Reshaping a nanobody interface with muconolactone delta-isomerase

The surface that this nanobody covered on muconolactone delta-isomerase from Nocardiaceae was largely helical, with a strand alongside. It mixed charged side chains with hydrophobic ones.

Target sequence: MKFLVTGTFVPEADHETHMDAERRRVRELKEQGVLEQAFRRADRTGAYLIVDAPSITDVEKAIATLPFVETGIMEADIEEIESLDFIWAS

Starting nanobody sequence: EVQLVESGGGLVQPGGSLRLSCTASGMPVLGRITGWYRQAPGNQRELAATIFIARRTEYADSVKGRFTISRDKNTVYLQMNSLKPEDTAVYYCHLARYISIYDYYDYWGQGTQVTVSS

The structures, and whether a swap strengthened, weakened or preserved binding, were all computed rather than measured. Numbering runs sequentially along each chain, without an antibody scheme.

At the start, the nanobody's CDR1 loop lay against target E70, G72 and E75. CDR2 spanned the helix around target E60 and the strand at D77 and I78, while CDR3 reached target K61 and E70. Each step was compared with the parent sequence, meaning the best design so far.

Predicted binding by the L30F+R32W variant fell far behind that of the starting sequence. In CDR1, L30 had rested against target G72 and E75, while R32 had formed a salt bridge with target E70 and a hydrogen bond to its backbone. The variant could not be placed reliably on the target. Lost charge or added bulk may have been responsible.

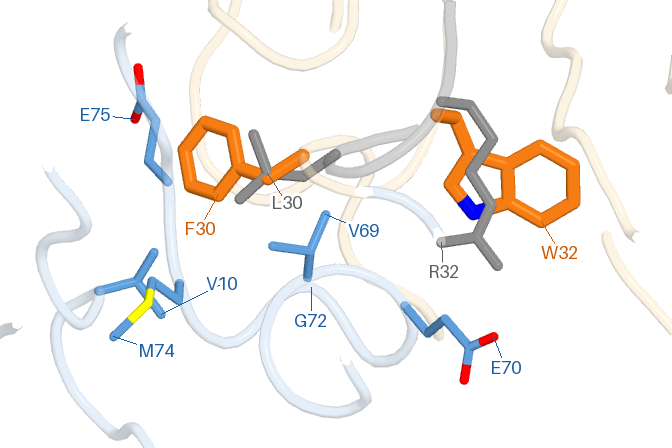
L30F+R32W near target E70, G72 and E75, with old side chains in gray, new ones in orange and target residues in blue. Throughout, dashed lines are the polar contacts of just the one model drawn; some don't hold up in repeat predictions, and the text doesn't count them.

The A54S+S100N variant was modelled as a far stronger binder and became the parent sequence. In CDR2, S54 kept alanine's backbone hydrogen bond to target E60 and added another, as suits a small hydroxyl beside a carboxylate. Nearby, binder R56 gained a salt bridge to target E60 and a hydrogen bond to target T57. N100 in CDR3 only grazed target R25 and T65, so serine seemed the likelier contributor, although the swaps were not separated.

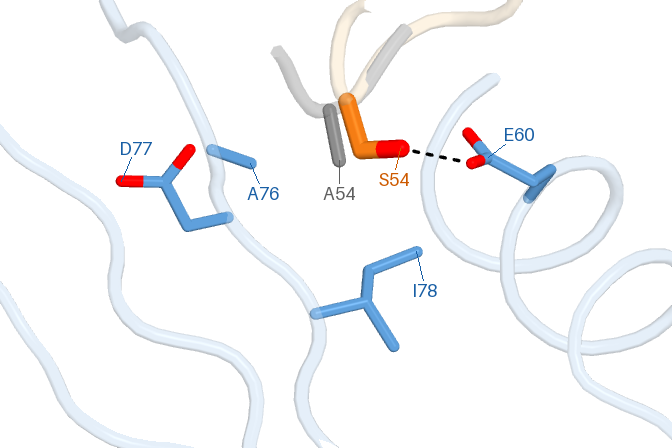
A54S beside target E60, D77 and I78.

The P28I variant was predicted to gain affinity and was carried forward. Proline had made no lasting contact from CDR1, whereas isoleucine leaned on target T71, whose methyl group offers a small nonpolar surface. Binder I33 and F52 also picked up contacts with target K61 and T57, respectively. The added packing apparently outweighed the loss of the salt bridge between binder R32 and target E70.

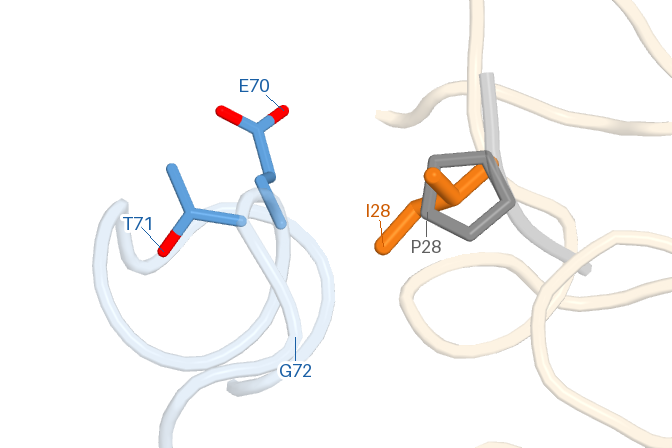
P28I beside target E70, T71 and G72.

Relative to the parent sequence, S54Y+R55Y made the computed interaction much weaker. Binder S54 had been hydrogen-bonded to target E60, and R55 had paired with the acidic E75 and D77 on the target strand. No dependable binding arrangement emerged, perhaps because two large, neutral rings fitted poorly in this acidic region.

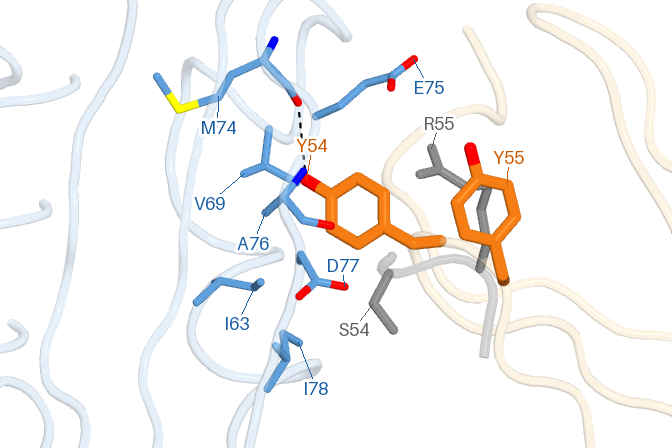
S54Y+R55Y with target E75, A76, D77 and I78.

Modelled binding by the R32F+Y98Q variant trailed that of the parent sequence by a wide margin. Binder R32 had donated a hydrogen bond to the backbone of target E70, which a phenylalanine side chain cannot do, and Y98 in CDR3 had lain against target K61 and A64. The new complex was too uncertain to show which swap mattered more.

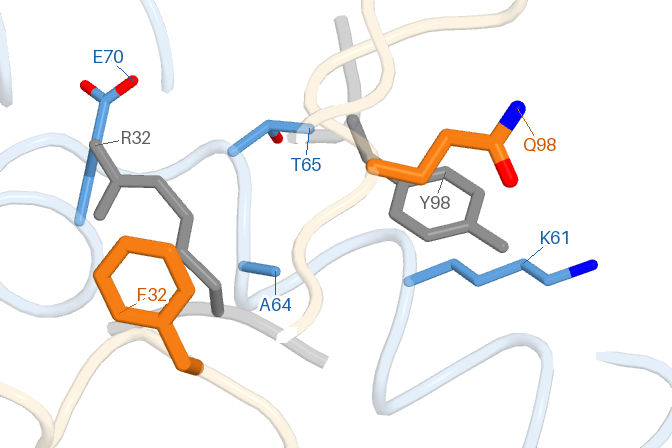
R32F+Y98Q with target K61, A64, T65 and E70.

The I99S variant, set against the parent sequence, was a weaker binder in the prediction. Either residue at this CDR3 position merely brushed target R25 and T65, but neighbouring binder Y98 lost contact with target A64. Isoleucine may have helped indirectly, by supporting the shape of the loop.

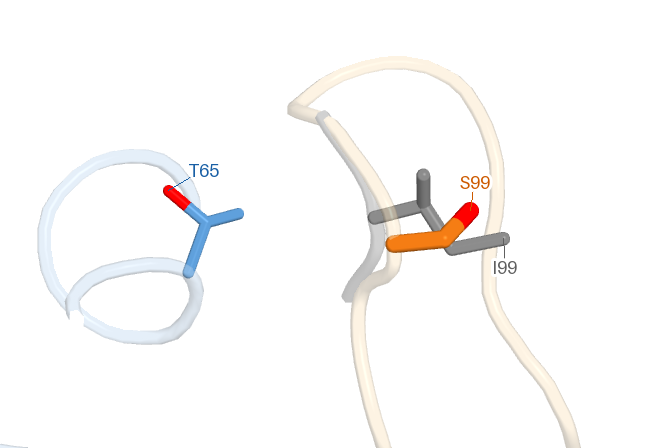
I99S beside target T65.

The F52E+Y98R variant was expected to lose a great deal of affinity. Binder F52 had covered target T57 and E60, and binder Y98 had covered target K61 and A64. The variant had no trustworthy placement, but the earlier geometry would put glutamate near target E60 and arginine near target K61, suggesting repulsion at both sites.

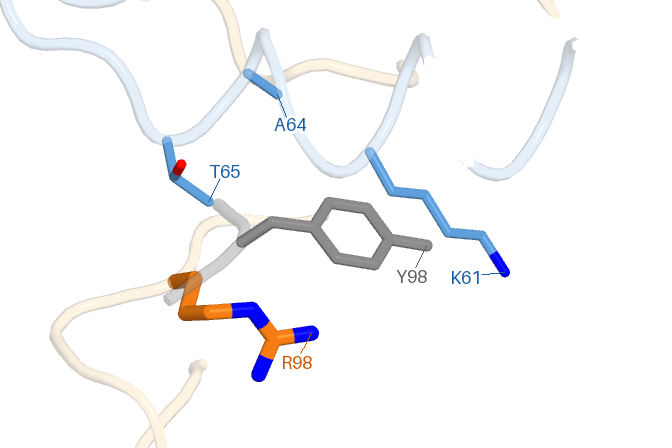
Y98R, laid onto the earlier design's pose, with target K61, A64 and T65.

In the next step, R32V weakened the predicted interaction. Arginine had touched target E70 and bonded to its backbone, while valine found no steady partner, and binder Y98 slipped off target A64. A short, nonpolar branch probably lacked both the reach and the polarity for this site.

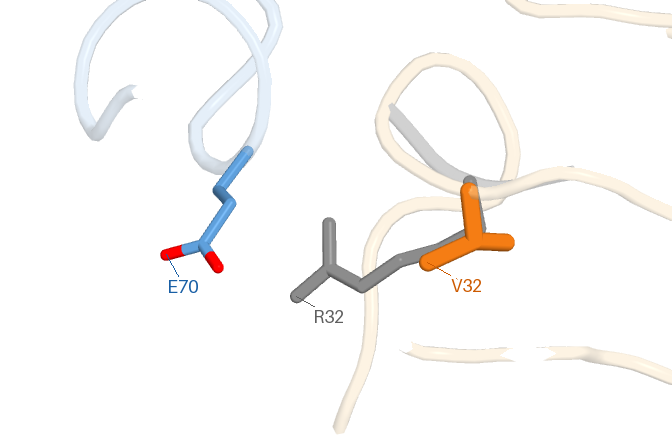
R32V beside target E70.

Computed binding by the G31S variant lagged far behind that of the parent sequence. The CDR1 glycine had only skimmed target A64, V69 and E70. Serine pressed against that glutamate and hydrogen-bonded to its backbone, while binder F52 lost target T57. These contacts did not explain so large a drop, though the loop may have needed glycine's small size or backbone freedom.

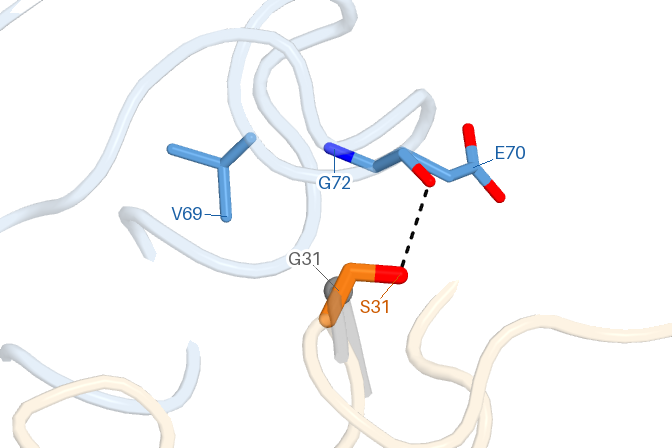
G31S with target V69, E70 and G72.

Compared with the parent sequence, the I53F variant was predicted to be a much weaker binder. In CDR2, isoleucine had nestled against target I63, A64 and V69. Phenylalanine kept those contacts and also reached target A76 and I78, but binder positions 53 and 54 both lost their backbone hydrogen bonds to target E60, and binder I33 and Y98 lost some packing. The larger ring probably pushed the loop out of position.

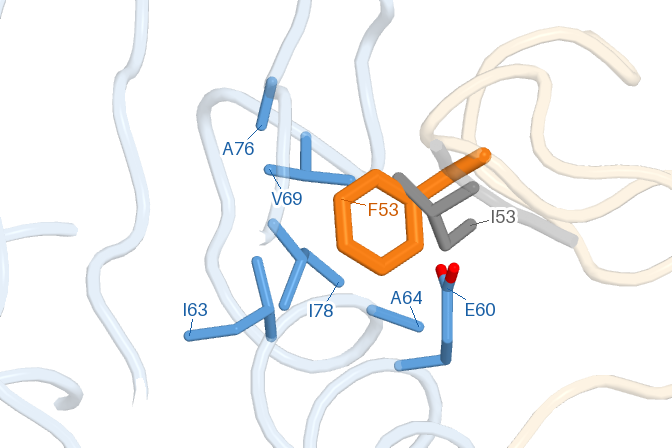
I53F among target E60, I63, A64, V69, A76 and I78.

The F52L+S54A variant was predicted to suffer a large loss of affinity. These CDR2 swaps removed the ring that had lain on target T57 and E60, along with the hydroxyl available to bond with that same glutamate. No reliable complex was obtained, and neither swap could be blamed alone.

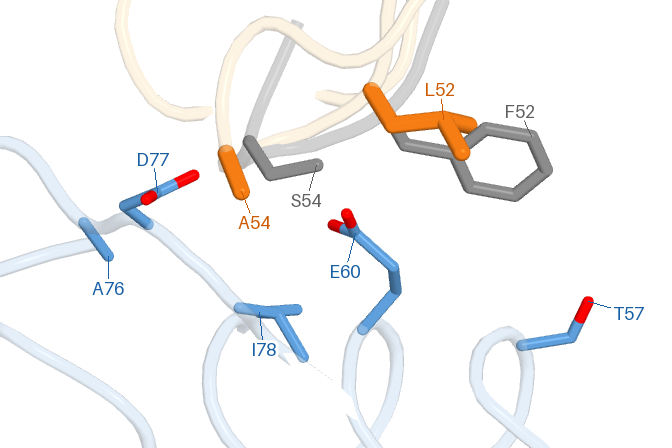
F52L+S54A with target T57, E60, D77 and I78.

Relative to the parent sequence, L30S+R32H made the modelled interaction stronger, and both swaps were kept. Binder L30 had by then only a faint contact with target G72, as did the serine replacing it. H32 stayed against target E70 without arginine's hydrogen bond, and binder Y98 lost target A64. The contacts left this gain unexplained.

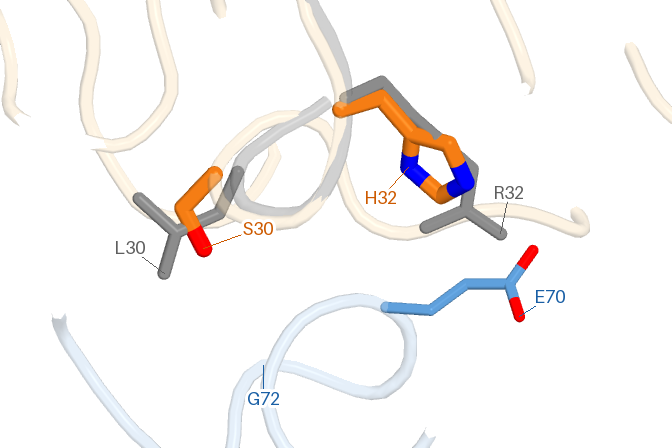
L30S+R32H beside target E70 and G72.

Predicted binding by the S30R+N100I variant fell short of that of the new parent sequence. Binder R30 made fuller contact with target G72 and hydrogen-bonded to its backbone, and binder Y98 regained target A64. I100, like the asparagine before it, hardly met target R25 and T65. Nothing in these contacts accounted for the decline.

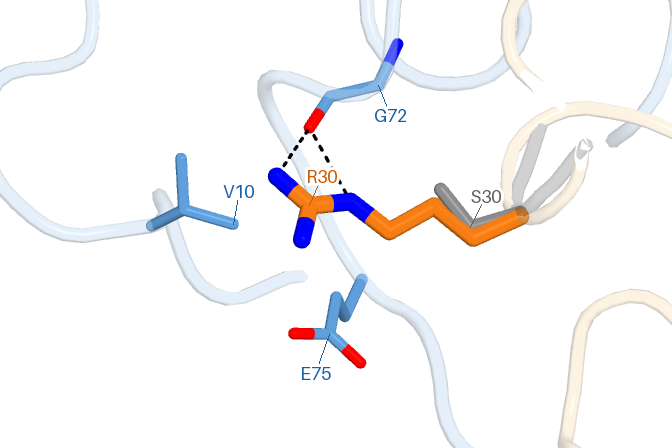
S30R with target V10, G72 and E75.

The F52L+I101R variant was computed to be a weaker binder than the parent sequence. Binder L52 still touched target E60 but no longer reached T57. In CDR3, R101 kept isoleucine's contact with target A62 and added target V34. Losing the aromatic ring was a plausible cost, although the arginine could also have contributed.

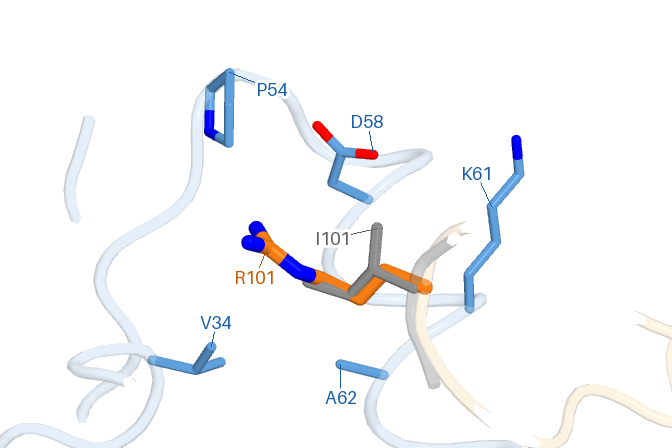
I101R with target V34, D58, K61 and A62.

The H32L variant was expected to lose affinity. Histidine had rested on target E70, whereas leucine held no stable contact. As with valine earlier, an aliphatic side chain seemed a poor partner for this glutamate.

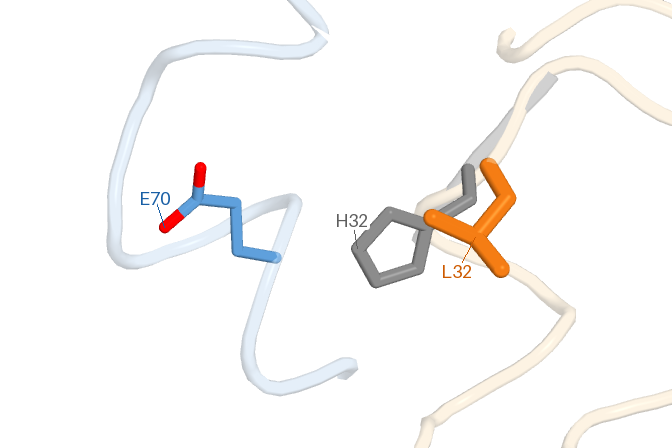
H32L beside target E70.

Against the parent sequence, S54E made the predicted interaction far weaker. Where serine had hydrogen-bonded to target E60, glutamate brought a second negative charge close to it, making repulsion the likely cause. Binder F52 also lost target T57, and a new hydrogen bond from binder H32 to target E70 did not compensate.

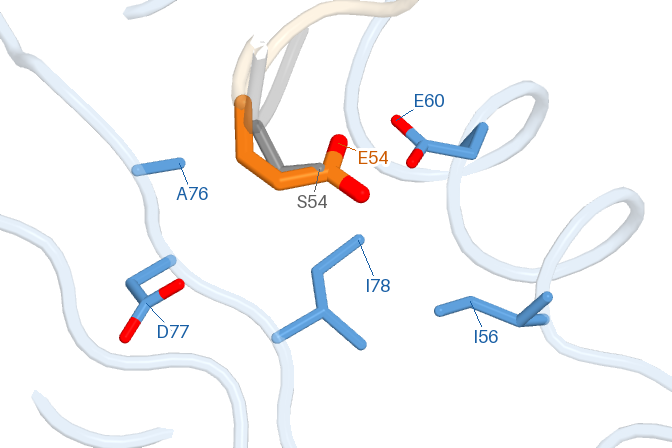
S54E with target I56, E60, D77 and I78.

Modelled binding by the S54A+R55L variant trailed that of the parent sequence. Binder A54 kept the backbone hydrogen bond to target E60 and touched target D77 and I78, but lacked serine's additional bond. Binder R55 had by then only grazed target E75, and leucine made no steady contact. The missing hydroxyl, the lost positive charge or both may have mattered.

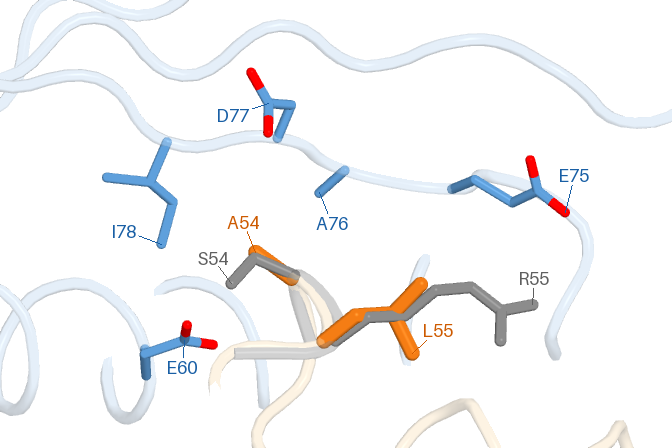
S54A+R55L with target E60, E75, D77 and I78.

The best design overall carried P28I+L30S+R32H+A54S+S100N. It was predicted to bind far better than the starting nanobody, and its interface was modelled with confidence.

Final sequence: EVQLVESGGGLVQPGGSLRLSCTASGMIVSGHITGWYRQAPGNQRELAATIFISRRTEYADSVKGRFTISRDKNTVYLQMNSLKPEDTAVYYCHLARYINIYDYYDYWGQGTQVTVSS

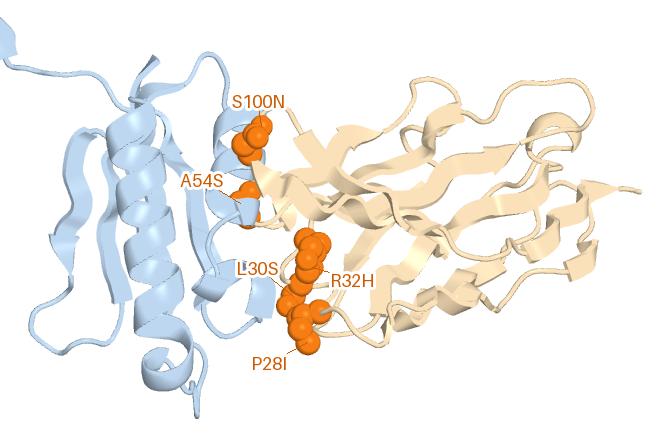
The whole final complex, with the target in pale blue, the binder in pale orange and side chains that differ from the start as orange spheres.

Against this target, the predictions favored a CDR2 fitted closely around target E60. On the binder, that meant an aromatic F52, an I53 sized for the hydrophobic patch of target I63, A64 and V69, a small hydrogen-bonding S54 and a positive R56, with the backbone bonds from positions 53 and 54 intact. In CDR1 they favored isoleucine at 28 against target T71, glycine at 31, and histidine or arginine at 32 beside target E70. Binder I33 and Y98 against target K61, binder I101 against target A62, and a salt bridge from binder R97 to target E70 completed the interface.

The predictions disfavored a negative charge at binder position 54, a bulky ring at 53, aliphatic residues at 32 and serine at 31 or 99. Extra contacts alone were a poor guide, particularly when they came at the expense of the hydrogen bonds to target E60.